Side-chain swaps in a nanobody against a RelE/ParE family toxin

The starting design is a nanobody (VHH) modelled against a mostly helical face of a type II toxin-antitoxin system RelE/ParE family toxin from Hyphomicrobiales. None of these binders was made or tested; all structures and binding effects are computed.

Target sequence: MSERGWRVRLGATAEVDFANILKWTTENFGARQSRVYRDTLVHAIGELANGPDVVGSKARDEIIAGLRTLRVARRGRRGSHFLMYRAAPNSTIEIVRILHDRMDLRRHVPSVPDESTE

Starting nanobody: QVQLQESGGGLVQPGGSLRLSCAASGDTSDILFVGWYRQAPGHQRELVAVKFRSGFIFYTESVKGRFTISRDNARKMVYLQMNSLKPEDTAVYYCNALSMAFVAGKLVVNDYWGQGTQVTVSS

Folding the sequences together gives this model.
């Protein structure tokens, strides 16, 4: 187990996804439940600090080379979202989207040439 | 660590305006977003507005067009300009910030809250 780990950050589009999830959960379930789900998302994000190949991660090279997904429903936590991410230079993982599990992944991938070069 | 302190609450008549301020102290470099929540007596705390580090902002429906969140990074201040106030806006307003940082390869998340400032809209 590496003591240094990987750096993980949210891309701009993923921040919008996160914000929309917070808005929706607050409006439908209140602030307390929204914080619980926020913590679930954060927990899944934190597991990527162990590297891009964490248990349950799936390669999605058929969509874009290097793309991976990880369900937020992990270790007894509930959720209906995936983290969509890729490895970037300097042991950095960039989360590019946070999508509902019923969404078509191909339709929600940002354009590769203008995707952040983080 | 970050400490948040609100100010600017008070009593105002319907249709009036108030500007809430939130002073942040400590290391704010890892703040992902800042926001405002409110809680009326007998109600759950509800989201009012959030501003992300990227510049993305959203507002709950009931305040859209009337409230404006802004941030002054140099002064470490977050503001909520509240216009066209209604009695339904009466609540304790809380400043909130979420930080996400990686320390020694582990994610450290802190959820910071101020103590709240009372806003009362009454004739």
């Amino acid at each position: 187990m590496s003591e240094r780990g990987w750096r993980v950050r949210l891309g701009a589009t993923a921040e919008v996804d996160f914000a929309n999830i917070l808005k929706w959960t607050t409006e439908n379930f209140g602030a307390r439940q929204s914080r619980v789900y926020r913590d679930t998302l954060v927990h899944a994000i934190g597991e990527l600090a162990n590297g891009p190949d964490v248990v349950g991660s799936k390669a999605r090279d058929e969509i874009i080379a290097g793309l991976r997904t990880l369900r937020v429903a992990r270790r007894g936590r509930r959720g209906s979202h995936f983290l969509m991410y890729r490895a970037a230079p300097n042991s950095t993982i960039e989360i590019v989207r946070i999508l509902h599990d019923r969404m078509d992944l191909r339709r929600h991938v940002p354009s590769v040439p203008d995707e952040s070069t983080e | 660590q970050v400490q948040l302190q609100e100010s600017g609450g008070g009593l105002v008549q319907p249709g009036g305006s108030l500007r809430l301020s939130c002073a942040a102290s400590g290391d704010t470099s890892d703040i992902l977003f800042v926001g405002w929540y409110r809680q009326a007596p007998g109600h759950q705390r509800e989201l009012v507005a959030v501003k992300f580090r990227s510049g993305f902002i959203f507002y709950t429906e009931s305040v859209k067009g009337r409230f404006t969140i802004s941030r002054d990074n140099a002064r470490k201040m977050v503001y909520l300009q509240m216009n066209s106030l209604k009695p339904e806006d009466t609540a304790v307003y809380y400043c909130n910030a979420l930080s996400m940082a990686f320390v020694a390869g582990k994610l450290v998340v802190n959820d910071y809250w101020g103590q709240g400032t009372q806003v009362t809209v009454s004739s």

Residues are numbered sequentially along each chain, not by an antibody scheme. In the binder's CDR2 loop, Phe52, Phe56 and Phe58 lie along the target helix spanning Glu15 to Lys23. In CDR3, Met100, Leu107 and Val109 gather around target Val42, Phe102 reaches target Val8 and Ala49, and Asp111 pairs with target Arg38. Each round applies its swaps to the running best, initially this design.

Round 1. Is binding lower or higher after Phe52Asn?

Prediction: Lower. Binder Phe52 rests against target Glu15, Phe18 and Ala19, and a small polar amide probably cannot replace the ring on this largely nonpolar patch. The variant cannot be placed with confidence, and the starting design stays.

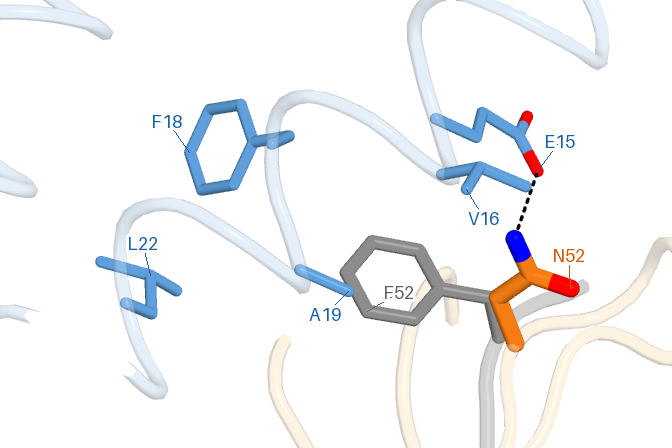
Phe52Asn near target Glu15, Phe18 and Ala19, with the old side chain gray, the new one orange and target residues blue. Each close-up shows one of several predicted models, with close polar atoms joined by dashes; the description keeps to bonds found in a majority of the models.

Round 2. What affinity change is expected from Leu32Lys, Phe56Val and Ala104Gln together?

Prediction: A decrease. Binder Leu32 touches target Leu10 and binder Phe56 touches target Val16, while Ala104 has no steady partner. Adding a charge at one hydrophobic contact and shrinking another could each hurt, but the variant has no reliable pose and the effects cannot be separated.

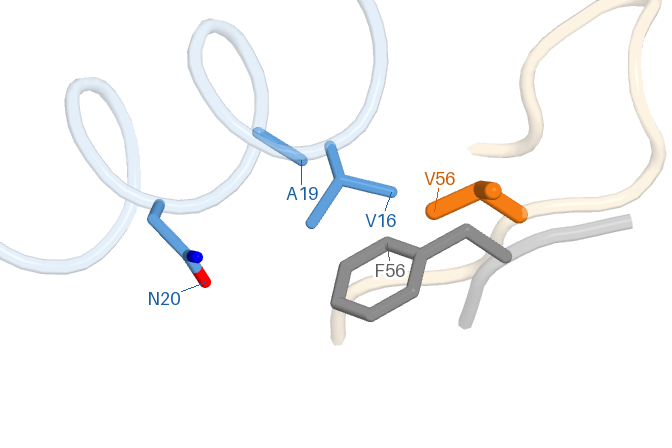
Phe56Val beside target Val16, Ala19 and Asn20.

Round 3. Would Ser54Tyr, Val109Thr and Asp111Trp be a gain or a loss for binding?

Prediction: A loss. The original side chains supply a hydrogen bond to target Glu15, packing against target Val42 and a salt bridge to target Arg38, respectively. Added bulk, added polarity or the missing negative charge could be responsible; no dependable placement emerges to say which.

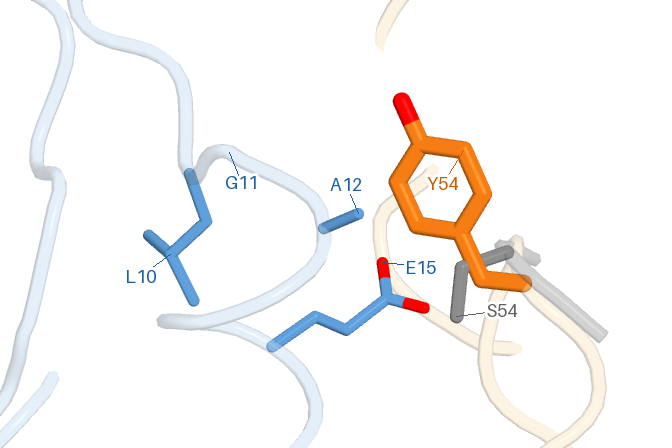
Ser54Tyr near target Leu10, Gly11, Ala12 and Glu15.

Round 4. Is there reason to worry about binding with Thr28Ile and Ala104Gly?

Prediction: No, binding should improve. Neither position holds a steady target contact before or after, so direct contacts do not explain it. Elsewhere, binder Phe33 and Asn96 pick up packing and a hydrogen bond, respectively, with target Arg38, and binder Trp113 meets target Arg35, while binder Leu107 leaves target Val42. The loops may be settling differently. Both swaps enter the running best.

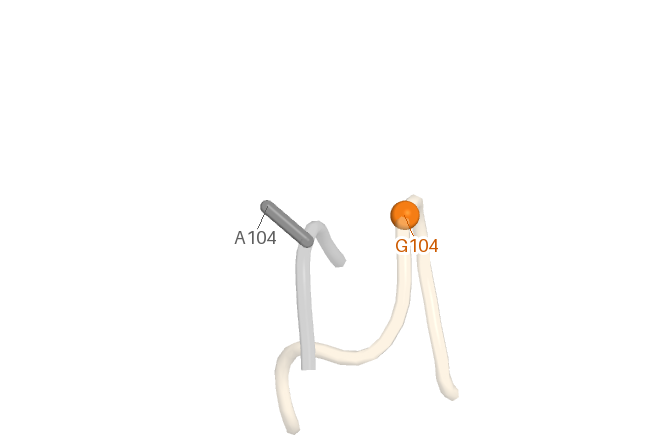
Ala104Gly, with the old binder laid onto the new pose and no target residue near enough to draw.

Round 5. Is binding lower or higher after Phe52Lys and Asp111Ala?

Prediction: Much lower. In the running best, Phe52 covers target Leu10, Glu15 and Phe18, and Asp111 forms salt bridges with target Arg35 and Arg38, though it also lies near the like-charged target Asp39. Losing an aromatic contact and a charge pairing together probably costs more than easing that repulsion returns. The variant has no trustworthy pose.

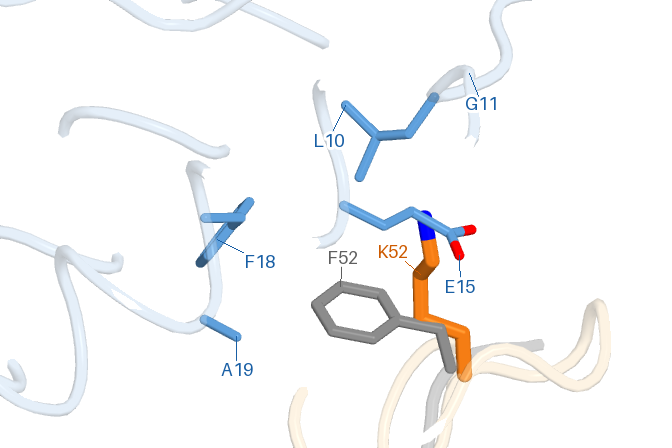
Phe52Lys, with the variant laid onto the earlier design's pose, near target Leu10, Glu15 and Phe18.

Round 6. What affinity change is expected from Ile28Thr, Phe33Leu and Met100Ala?

Prediction: A large decrease. Binder Ile28 has no steady contact, Phe33 lies against target Phe18, Leu22 and Arg38, and Met100 rests on target Val42. All three swaps remove hydrophobic surface, but the resulting complex is uncertain, and this round alone cannot assign blame.

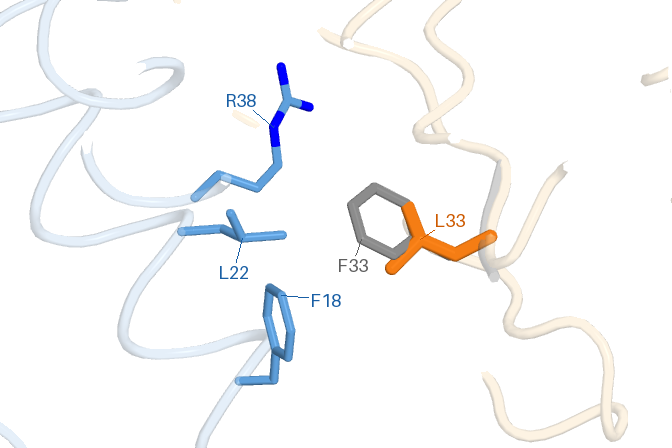
Phe33Leu, with the variant laid onto the earlier design's pose, near target Phe18, Leu22 and Arg38.

Round 7. Would Phe33Gln with Val109Ala be a gain or a loss?

Prediction: A large loss. Glutamine puts a polar group where the binder faces target Phe18 and Leu22, and alanine shortens the side chain touching target Val42. Either could weaken hydrophobic packing, though the variant is not placed well enough to tell.

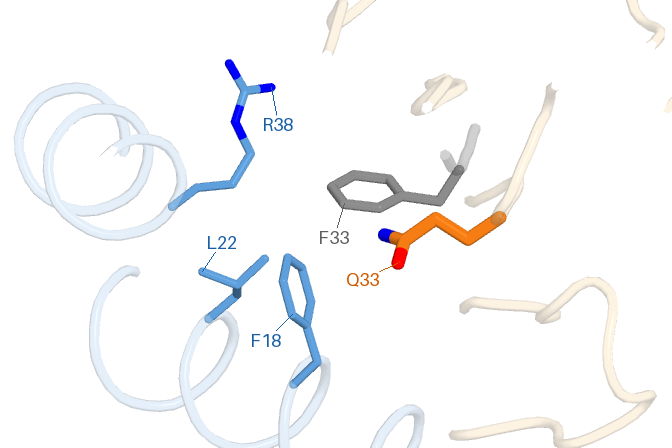
Phe33Gln beside target Phe18, Leu22 and Arg38.

Round 8. Is there reason to worry about binding with Phe33Tyr and Met100Ala?

Prediction: Yes, binding is expected to worsen sharply. Tyrosine adds a hydroxyl to the ring next to target Phe18 and Leu22, where it may be costly to bury. Alanine lacks the reach that brings methionine to target Val42. No convincing pose results, and either swap could contribute.

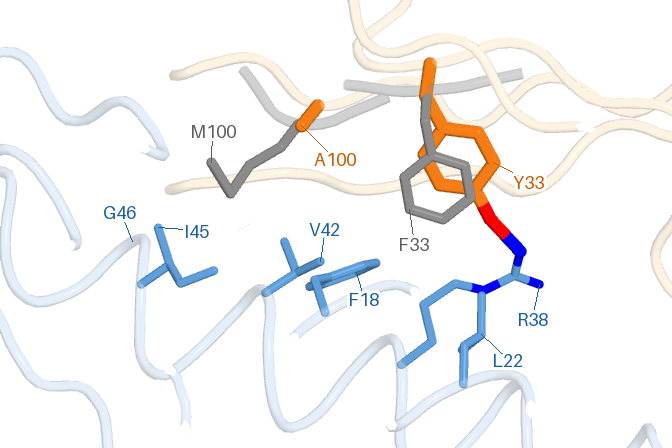
Phe33Tyr and Met100Ala among target Phe18, Leu22, Arg38, Val42 and Ile45.

Round 9. Is binding lower or higher after Phe33Leu alone?

Prediction: Much higher. Where phenylalanine presses against target Phe18, Leu22 and Arg38, leucine only grazes the first two, and binder Tyr37 gains a hydrogen bond to target Arg38. A smaller side chain that remains nonpolar may let its neighbors fit better. Phe33Leu joins the running best. This makes Met100Ala, shared by rounds 6 and 8, a likely contributor to those losses, although neither round isolates it.

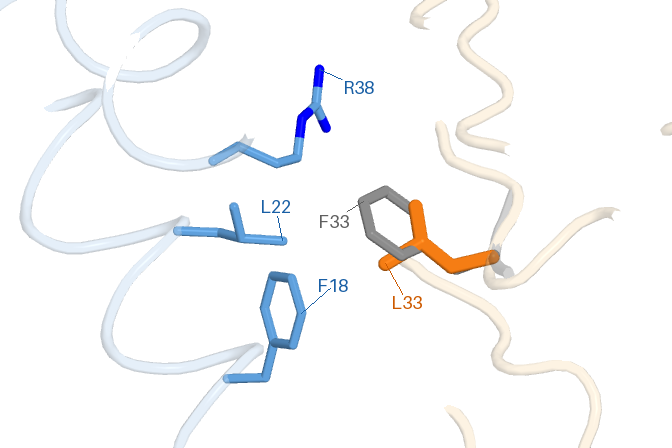
Phe33Leu beside target Phe18, Leu22 and Arg38.

Round 10. What affinity change is expected from Asn96Asp?

Prediction: A decrease. Binder position 96 trades a hydrogen bond to target Arg38 for salt bridges with target Arg35 and Arg38. However, binder Tyr37 loses its hydrogen bond to Arg38, and binder Asp111 ends up near target Asp39, although a like-charge approach between binder Glu46 and target Glu27 disappears. The new salt bridges may not repay the cost of crowding negative charges and stripping water from them. Asn96 stays.

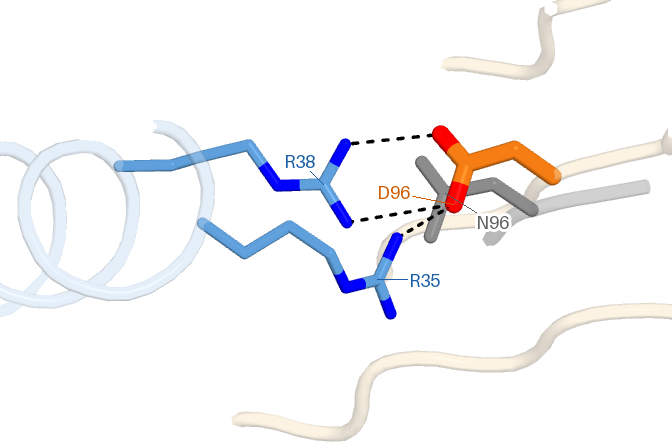
Asn96Asp beside target Arg35 and Arg38.

Round 11. Would Ser54Gly be a gain or a loss?

Prediction: A large loss. Like serine, glycine hydrogen-bonds to target Glu15, now through its backbone. Farther away, binder Tyr37 loses its packing against target Thr26 and its hydrogen bond to target Arg38. A looser CDR2 might alter how the binder sits, but the local contacts do not explain so large a drop.

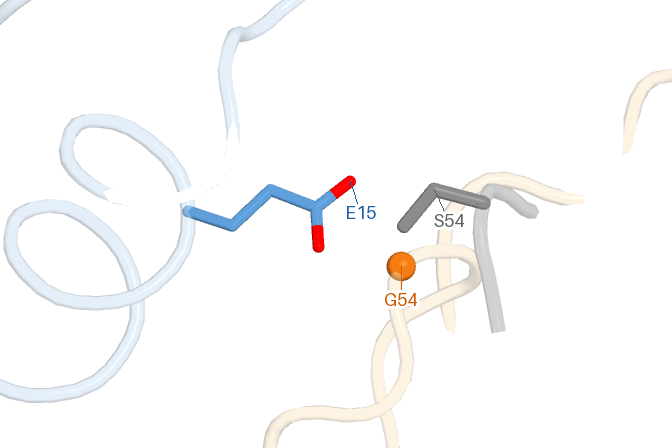
Ser54Gly beside target Glu15.

Round 12. Is there reason to worry about binding with Gly105Asp?

Prediction: Yes, binding should be far weaker. Binder Gly105 has no lasting contact with the target and the variant's placement is unresolved, so contacts offer no explanation. CDR3 may need a backbone shape that glycine allows, or may tolerate a negative charge poorly here.

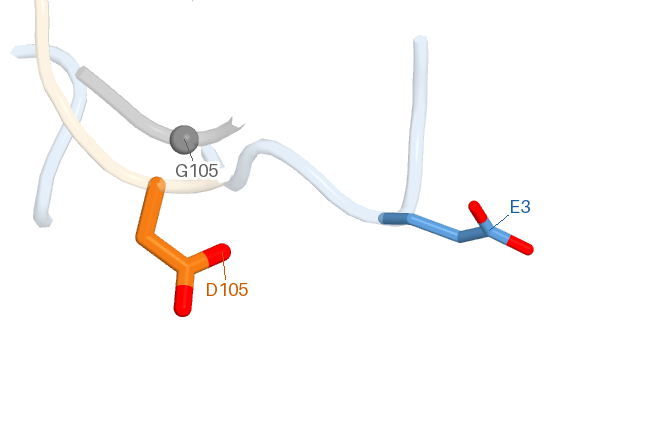
Gly105Asp near target Glu3.

Round 13. Is binding lower or higher after Ser54Gly, Leu98Phe and Val108Ile together?

Prediction: Higher. Binder Leu98 touches target Val42, whereas Phe98 spans both Val42 and Arg38. Gly54 again bonds to target Glu15 through its backbone, and position 108 has no steady contact either way. The pose shifts: binder Leu32 meets target Glu15, binder Leu47 meets target Thr26, and binder Tyr37 moves from target Thr26 and Arg38 to Ala31.

Because Ser54Gly alone is strongly unfavorable, its effect evidently depends on its companions. The broader ring at 98 is a plausible source of the gain, but is not isolated. All three swaps enter the running best.

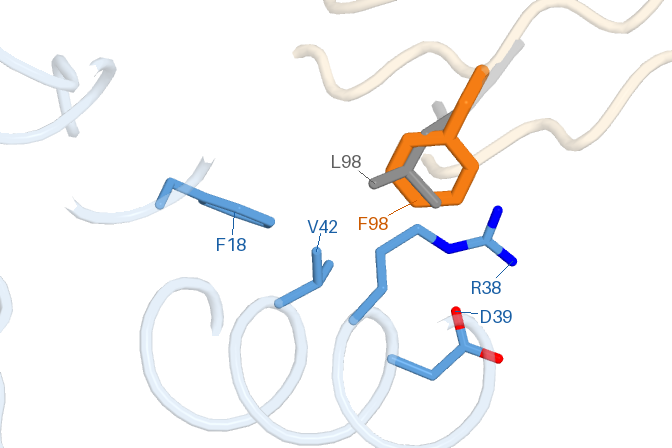
Leu98Phe among target Phe18, Arg38, Asp39 and Val42.

Round 14. What affinity change is expected from Phe102Arg?

Prediction: A large decrease. Binder Phe102 occupies a nonpolar patch formed by target Val8 on a strand and Ile45, Gly46 and Ala49 on a helix. Arginine makes no steady contact, and the binder adopts a different pose. The patch seems to offer a charged group nothing to pair with.

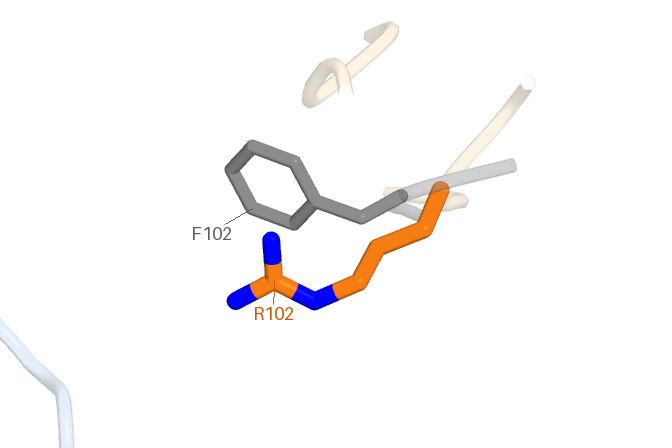
Phe102Arg, with the old binder laid onto the new pose and no target residue near enough to draw.

Round 15. Would Arg53Asn be a gain or a loss?

Prediction: A large loss. Binder Arg53 forms a salt bridge with target Glu15, which the shorter, neutral asparagine hardly reaches. Binder Leu32, Leu47 and Phe56 also lose contact with target Glu15, Thr26 and Asn20, respectively, suggesting that the charge pair helps seat the surrounding interface.

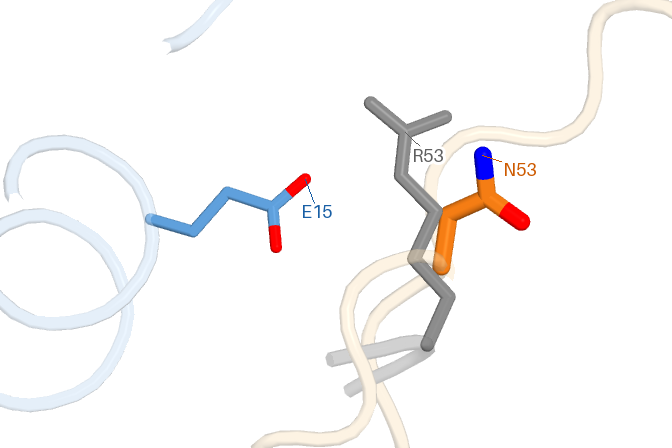
Arg53Asn beside target Glu15.

Round 16. Is there reason to worry about binding with Phe58Ser?

Prediction: Yes, binding is expected to fall steeply. Binder Phe58 lies across target Leu22 and Lys23, while serine only brushes Lys23. Binder Leu32, Phe56 and Trp113 also come away from target Phe18, Asn20 and Arg35, respectively. Serine is probably too small and polar to cover this stretch of helix, and Phe58 stays.

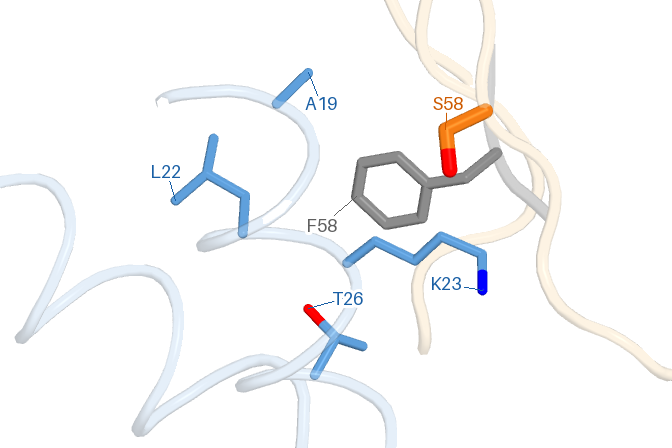
Phe58Ser near target Ala19, Leu22, Lys23 and Thr26.

The best design overall comes from round 13 and carries Thr28Ile, Phe33Leu, Ser54Gly, Leu98Phe, Ala104Gly and Val108Ile. Its interface is modelled with confidence, and it is predicted to bind far better than the start.

Final nanobody: QVQLQESGGGLVQPGGSLRLSCAASGDISDILLVGWYRQAPGHQRELVAVKFRGGFIFYTESVKGRFTISRDNARKMVYLQMNSLKPEDTAVYYCNAFSMAFVGGKLIVNDYWGQGTQVTVSS

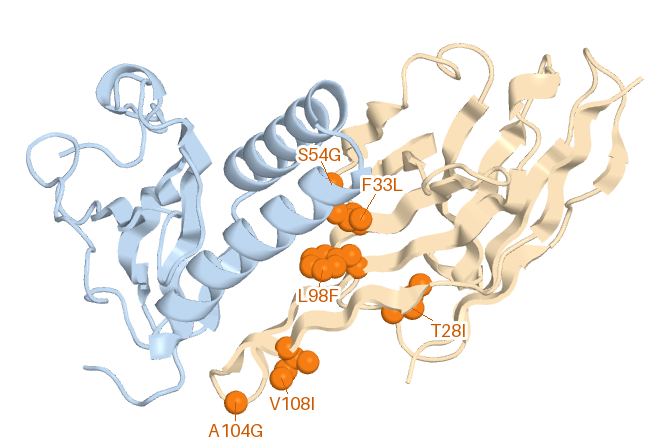
The whole final complex, with the target pale blue, the binder pale orange and side chains that differ from the start as orange spheres.

The predictions favor broad hydrophobic coverage of this target, supported by specific charge pairs. In the binder's CDR2, that means aromatic rings at 52, 56 and 58 along the target helix from Glu15 to Lys23, plus a long, positive Arg53 for target Glu15. In CDR3, it means Phe102 on the patch between target Val8 and Ala49. Large nonpolar side chains at binder 98 and 100 around target Val42, and an acidic residue at 111 for target Arg38, also appear favored, though their support, like that for Phe56, comes only from combined swaps. At binder position 33, leucine is preferred to the larger phenylalanine.

The predictions argue against polar or charged replacements for binder Phe52, Phe58 and Phe102, against aspartate at 96 or 105, and against Ser54Gly without its companion swaps. They reward the fit of the whole interface more than any added contact, even a new salt bridge.